The target was a DUF1871 family protein from Pseudomonadota.

Target sequence: MTTPQVEAVARVLAEWNPLGDAAKKVTDLDGYRVEAADIVFGLKIRGDSVSLEKHVMDVLNQAFELKLDPQSCAGPAKKIAAVLAEKD

Starting nanobody, numbered sequentially along the chain: EVQLVESGGGVVQPGGSLRLSCAASGFTVSSHGMSWVRQAPGKGPEWVSAISMRTAITYYADSVKGRFTISRDNSKNTLYLQMNSLRPEDTALYYCAKDFSLKDPSDGYISSQGTLVTVSS

Here is the predicted structure of the unmutated complex.
């Protein structure tokens, strides 16, 4: 699933690259497009019920067994909000 | 053709448990966001729970958190809803939905059949 929204979010995630060098070891990472799709879907469900930084944290921590906190996701979350507002 | 067929509903006393199943055909459940939506008598549809596609992140309405668990079995192309500690207000027709959106419910596909859950003492 590669909508313009998903592509825009994937670009933010790839630029941020929360996996760092470990990204090279992930089979079929596909530029974080799977995680981007999950973020977009979750926003359609959660709406305003959760902060975007917590939502981004939840998706990535579950996807990759990371230990991100909301603060480390705040920058990327702000960029995600901006790119989704443009596509709206 | 996309099809979603629910089963597992029934009549149960308060505090009881039920497990709903949603057998999907015409698409792969793990490639789409999947949801449970319910409609109580005389009310509009209420979103209950969702599971995201690849990472299987689960979401719940506040009214069911801690009591309901959404899951899927990709080998059976089936979505589940485990409902525990059922209350009379959980009485509703339960539907599964593909690509459901709260902002635009017409965006996805919602089953037309549903499975009835009645919680009654």
């Amino acid at each position: 699933m590669t909508t313009p929204q998903v592509e825009a979010v994937a670009r933010v995630l790839a630029e941020w690259n929360p996996l760092g060098d470990a990204a090279k070891k992930v089979t079929d990472l596909d530029g974080y497009r799977v995680e981007a799709a999950d973020i977009v879907f979750g926003l359609k469900i959660r709406g305003d019920s959760v902060s975007l930084e917590k939502h981004v944290m939840d998706v990535l921590n579950q996807a990759f067994e990371l230990k991100l906190d909301p603060q480390s996701c705040a920058g990327p979350a702000k960029k995600i909000a901006a790119v989704l507002a443009e596509k709206d | 053709e996309v099809q979603l067929v629910e089963s597992g509903g029934g009549v149960v006393q308060p505090g009881g448990s039920l497990r709903l199943s949603c057998a999907a055909s015409g698409f792969t459940v793990s490639s789409h966001g999947m949801s449970w939506v319910r409609q109580a008598p005389g009310k509009g549809p209420e979103w209950v729970s969702a599971i995201s596609m690849r990472t299987a992140i689960t979401y719940y309405a506040d009214s069911v958190k801690g009591r309901f668990t959404i899951s899927r079995d990709n080998s059976k192309n089936t979505l589940y809803l485990q409902m525990n500690s059922l209350r009379p207000e959980d009485t509703a027709l339960y539907y599964c939905a593909k690509d459901f959106s709260l902002k635009d419910p017409s965006d996805g596909y919602i089953s037309s059949q549903g499975t009835l859950v009645t919680v009654s003492s």

All structures and outcomes here were computed, and none was measured in a laboratory.

## Round 1: I51Q and A56L

In the starting binder, which served as the first reference, I51 grazed target F41 and A56 made a backbone hydrogen bond to target Q62. Together, I51Q and A56L were predicted to be a probable wash.

Q51 kept the marginal contact, while L56 had no lasting contact with the target. The lost hydrogen bond seemed to matter little in this setting, and neither mutation was kept.

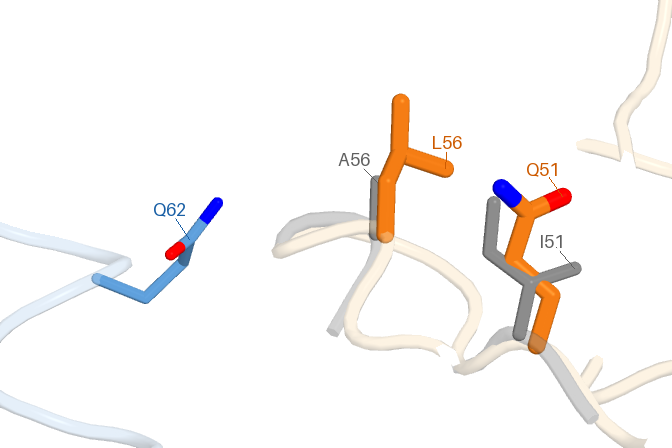
A56L and I51Q near target Q62, with old side chains in gray, new ones in orange and target residues in blue. In every panel, a dashed line is a polar contact in that particular model; the discussion ignores those that don't recur across predictions.

## Round 2: S52K and Y59K

Binder S52 rested against target D38, and Y59 lay across target G42, R46 and H55. By the prediction, changing both to lysine probably lowered affinity.

The variant could not be placed on the target with confidence. Lysine may have been too long for position 52, or repelled by target R46 at position 59, but the pair did not separate these possibilities. The reference stood.

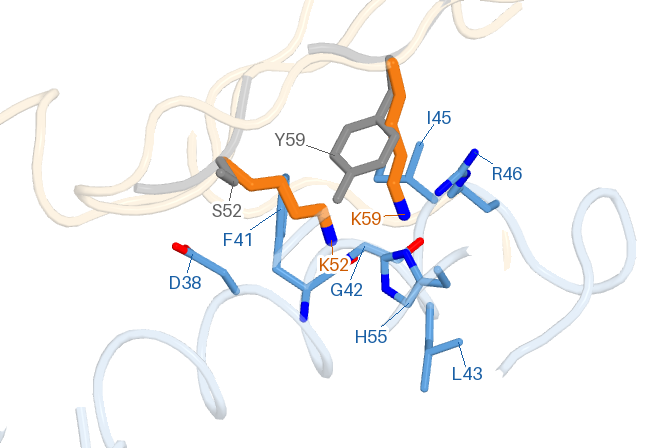
Y59K and S52K laid onto the earlier design's pose, near target D38, F41, G42, R46 and H55.

## Round 3: R54G and L102P

Binder R54 leaned on target V34, while L102 touched target I45 and shared a backbone-to-backbone hydrogen bond with target K44. For R54G with L102P, the computed call was improved binding, and this variant became the reference.

G54 only brushed target V34 and D38. P102 kept the I45 contact but lost the hydrogen bond, consistent with proline's lack of an amide hydrogen. Their neighbors gained contacts, M53 with target F41 and K103 with target K44. A more flexible turn at 54 or a stiffer loop at 102 may have seated these neighbors better, though neither mutation was tested alone.

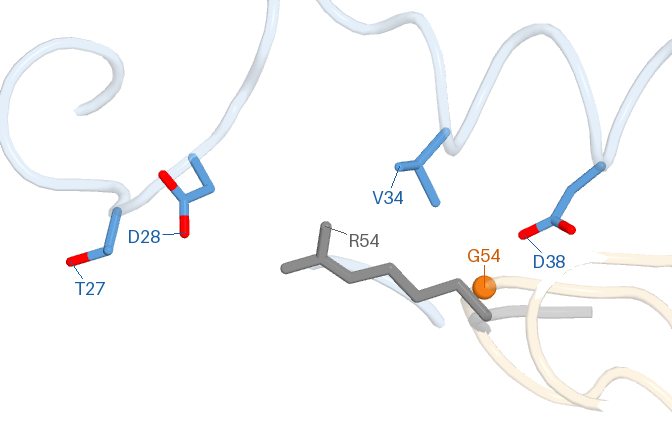
R54G with target T27, D28, V34 and D38.

## Round 4: A50G and S101R

Binder A50 sat against target F41 and I45, and S101 against target K44. Built into the reference, A50G and S101R left predicted binding about the same and were not carried forward.

G50 nearly lost touch with target F41, while R101 reached both F41 and K44. Nearby, G54 gained a backbone hydrogen bond to target D38 as S52 lost its own bond to that residue, and M53 traded target A37 and F41 for V34. Gains and losses plausibly canceled.

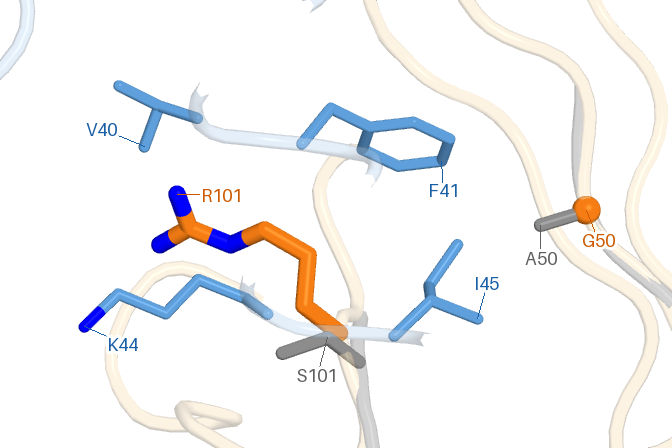
S101R and A50G beside target V40, F41, K44 and I45.

## Round 5: T55P and S101K

Binder T55 made backbone hydrogen bonds to target D38 and Q62, formed a further bond to D38 and touched target A63. S101 lay against target K44. The prediction for T55P with S101K was a large impairment, and the pair was dropped.

No reliable binding arrangement emerged. Proline was the likelier cause, since it removes a backbone donor and restricts a loop rich in hydrogen bonds. A positive residue at 101 had also been tolerated in round 4, albeit with a different partner mutation.

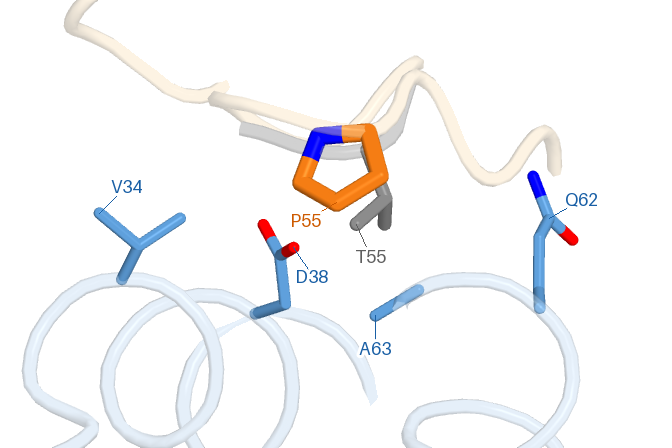
T55P laid onto the earlier design's pose, with target V34, D38, Q62 and A63.

## Round 6: G33L and S101D

Binder G33 lay just within reach of target F41, and S101 still touched target K44. According to the model, G33L with S101D probably lowered affinity by a wide margin, so the reference was unchanged.

The variant's position on the target was uncertain. Aspartate beside a lysine might look attractive, but any such benefit was outweighed. Leucine may have crowded the space near F41, or aspartate may have disturbed its own loop.

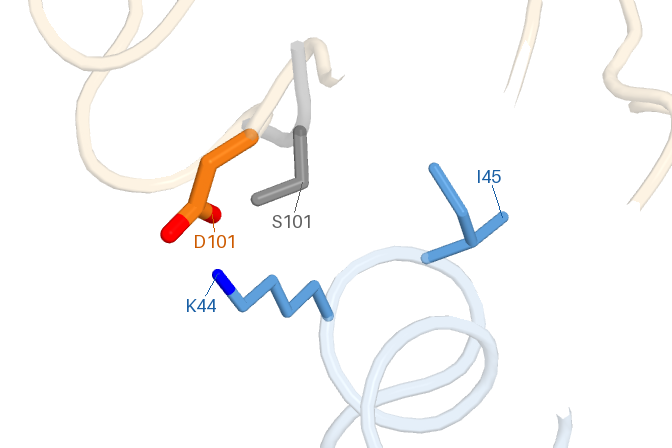
S101D next to target K44 and I45.

## Round 7: Y59M and K103N

In the reference, Y59 covered target G42, I45 and R46, while K103 lay along target K44 and hydrogen-bonded to it backbone to backbone. With Y59M and K103N, computed binding was much weaker, and both were discarded.

The binder shifted on the target. M59 met target F41, G42 and R46, but N103 scarcely reached K44. M53 also left target A37 and F41, and T55 lost its backbone bond to target D38. Loosening the hold on K44 and D38 at once could explain the size of the drop.

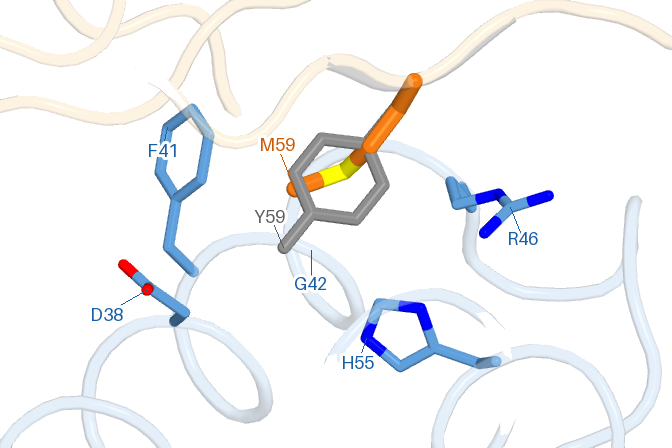
Y59M with the old binder laid onto the new pose, near target D38, F41, G42, R46 and H55.

## Round 8: S35R and S52N

Binder S35 had only a glancing contact with target F41, whereas S52 hydrogen-bonded to target D38 and nestled against D38 and F41. Introducing S35R and S52N greatly loosened predicted binding, and the reference stayed.

The model gave no trustworthy complex to inspect. Both mutations enlarged small residues near F41, so crowding was a reasonable guess, with either or both responsible.

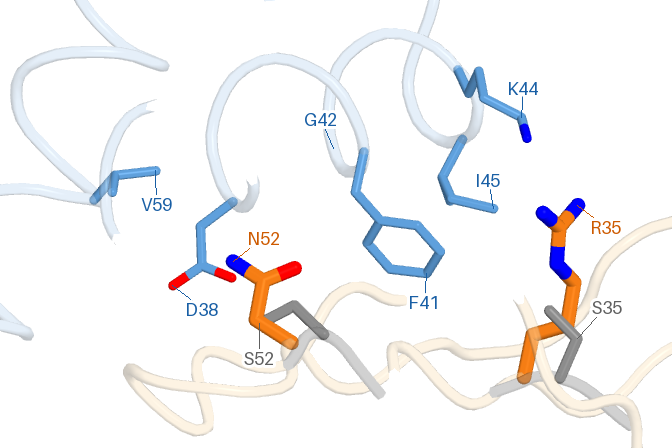
S52N and S35R among target D38, F41, G42, K44, I45 and V59.

## Round 9: K103D

Binder K103, which held target K44 through a backbone hydrogen bond and close contact, was changed alone to aspartate. K103D was computed to be a probable impairment and was not kept.

D103 made no persistent contact with the target, even though its charge complemented K44. This suggested that the position depended more on backbone alignment and a long side chain than on charge pairing. The similarly short asparagine in round 7 had also largely let go of K44.

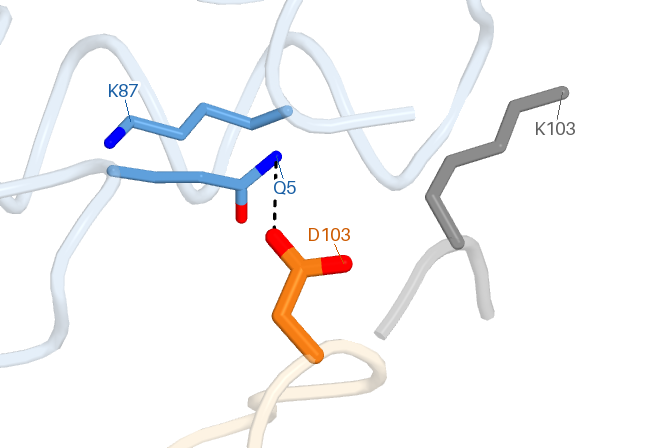
K103D with the old binder laid onto the new pose, showing target Q5 and K87.

## Round 10: I57V and D107E

Binder I57 touched target V59 and Q62, and D107 formed a salt bridge with target K44. In the model, the conservative pair I57V and D107E probably reduced affinity, leaving the reference in place.

V57 retained Q62 but no longer reached target V59, while E107 preserved the salt bridge. The lost hydrophobic contact was the visible difference, although the longer, more mobile glutamate could also have carried a cost.

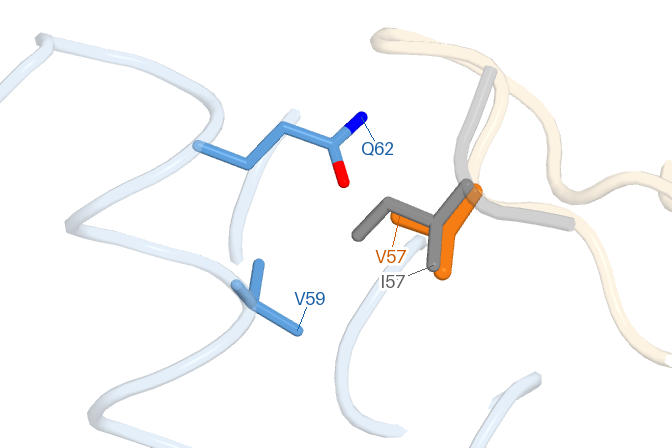
I57V beside target V59 and Q62.

## Round 11: S101G

Binder S101, resting against target K44, was trimmed to glycine with no other change. The computed call was greatly improved binding, and S101G joined the reference.

G101 itself only skimmed target K44 and I45. The gains lay elsewhere: D104 formed a salt bridge with target K44, K103 reached target G47, and G54 made a backbone hydrogen bond to target D38. Glycine probably allowed a backbone shape that fitted the loop more closely around K44. Simple relief of crowding seemed less likely, given that arginine had been accommodated here in round 4.

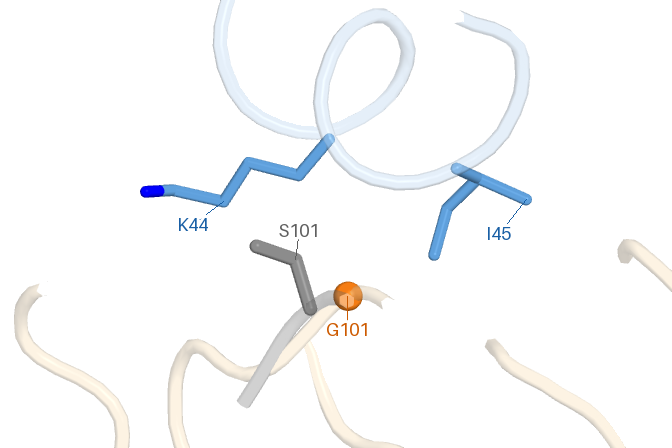
S101G alongside target K44 and I45.

## Round 12: T55R and Y59D

Binder T55 hydrogen-bonded to target D38 and Q62 and touched A63, while Y59 lay over target G42, I45 and R46. Added to the reference, T55R and Y59D tightened predicted binding, and both were carried forward.

D59 kept contact with target I45 and formed a salt bridge with R46. R55 retained only a backbone bond to target D38, but A56 gained both a backbone bond and close contact with that residue. M53 picked up target V34, while I57 left target V59 and Q62. The new charge pair was an appealing explanation, though the rearrangement around D38 may have mattered as much.

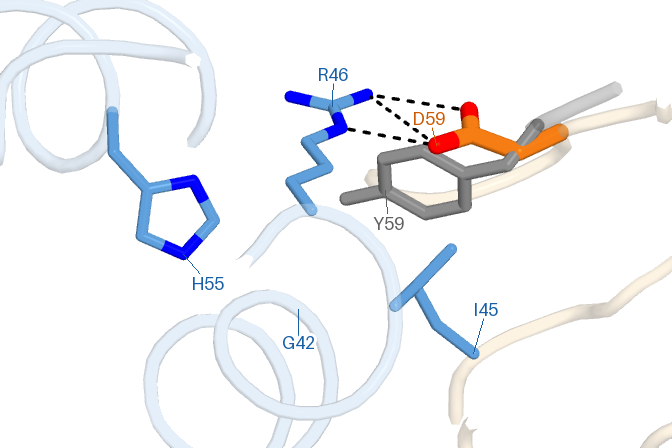
Y59D with target G42, I45, R46 and H55.

## Round 13: M34Y and S52Y

Binder M34 hardly reached target F41, while S52 sat against target D38 and F41 and hydrogen-bonded to D38. Tyrosine at both positions was predicted to be a severe impairment and was rejected.

The variant found no well-defined placement. As with lysine and asparagine earlier, a larger residue at 52 may not have fitted. Position 34 usually points into the nanobody core, so tyrosine there could also have disturbed the fold.

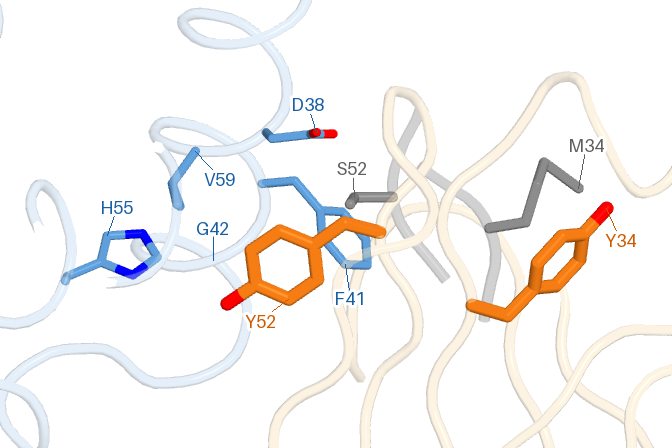
S52Y and M34Y near target D38, F41, G42, H55 and V59.

## Round 14: G54R and D59Y

Binder G54 made a backbone hydrogen bond to target D38, and D59 touched target I45 and paired with R46. Per the model, restoring the starting residues through G54R and D59Y probably cut affinity sharply. The reference was retained.

R54 returned to target V34 and Y59 to target G42, I45 and R46, giving up the hydrogen bond and the salt bridge. A56 also lost its backbone bond to target D38. New contacts, including a salt bridge from R55 to target E35, did not appear to compensate. The result supported G54 and D59 as a pair without ranking one over the other.

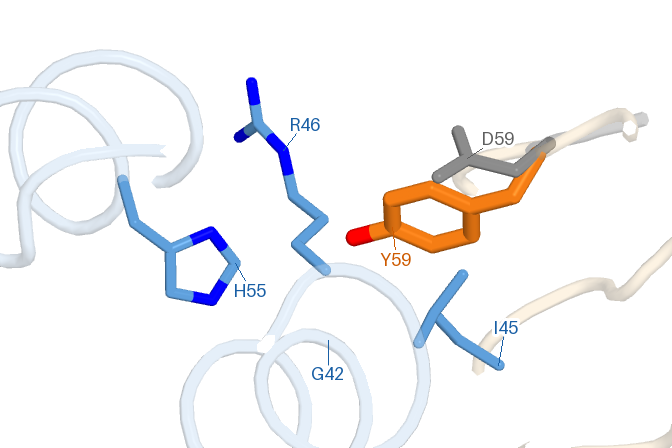
D59Y facing target G42, I45, R46 and H55.

## Round 15: F100L

Binder F100 made only faint contact with target F41 and I45. For F100L alone, the computed call was much weaker binding than the reference, so phenylalanine stayed.

L100 made fuller contact, meeting target F41, K44 and I45, and I57 gained F41. However, K103 lost its backbone bond to target K44, P102 left target I45, and A56 left target Q62. Phenylalanine probably supported the loop shape that let its neighbors engage, a role that extra direct contact did not replace.

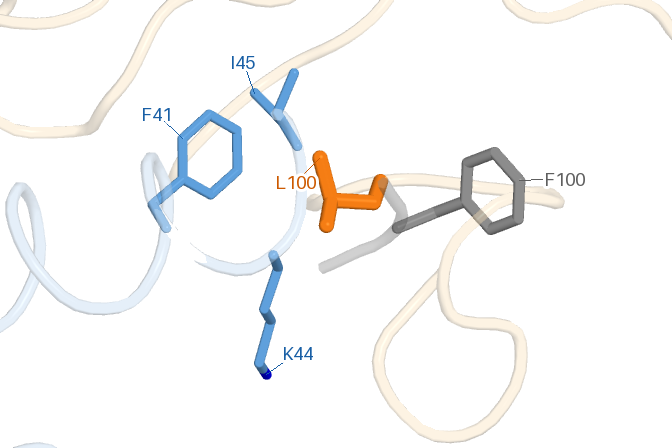
F100L beside target F41, K44 and I45.

## Round 16: S52R and D59F

Binder S52 hydrogen-bonded to target D38 and touched F41, while D59 met target I45 and formed the salt bridge with R46. Placed in the reference, S52R and D59F greatly loosened modelled binding and were not adopted.

No dependable complex was predicted. Arginine may have overfilled the space beside D38 despite its favorable charge, and phenylalanine could not form a salt bridge with R46. Either could have accounted for the loss.

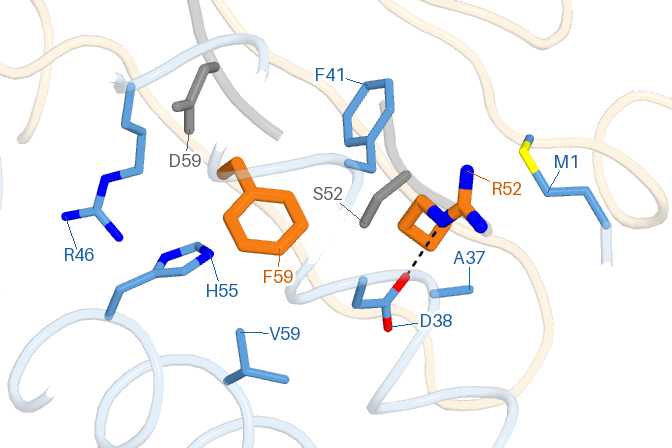
S52R and D59F with target residues including A37, D38, F41 and R46.

## The final design and what the target favors

The best design was the reference set in round 12, carrying R54G, T55R, Y59D, S101G and L102P. It was predicted to bind far better than the start, and its interface was modelled with confidence.

Final sequence: EVQLVESGGGVVQPGGSLRLSCAASGFTVSSHGMSWVRQAPGKGPEWVSAISMGRAITDYADSVKGRFTISRDNSKNTLYLQMNSLRPEDTALYYCAKDFGPKDPSDGYISSQGTLVTVSS

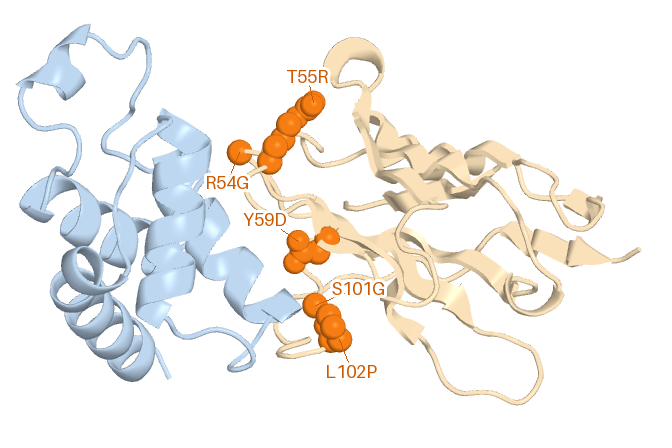
The whole final complex, with the target in pale blue, the binder in pale orange and the side chains that differ from the start as orange spheres.

The predictions favored a binder that held target D38 with one loop and target K44 with another. Around D38, the final design used a hydrogen bond from S52 and backbone bonds from residues 53 to 56. This argued for a small hydroxyl side chain at 52 and glycine at 54, while 55 accepted threonine or arginine.

Around K44, the clearest preferences came from single mutations: phenylalanine over leucine at 100, glycine over serine at 101, and lysine over aspartate at 103. K103 and S106 supplied backbone hydrogen bonds to K44, and acidic D104 supplied a salt bridge. Between the two anchors, binder A50 covered target F41 and joined W47 and P102 in nonpolar contact with target I45. Aspartate at binder position 59 suited target R46, although it was never tested alone.

The predictions disfavored larger residues at 52, proline at 55, and added bulk at 33 to 35, though each was seen only alongside a second mutation. They also cautioned against choosing a residue for opposite charge or direct contact alone, since K103D and F100L both lost the backbone bond to target K44 and were predicted to bind more weakly.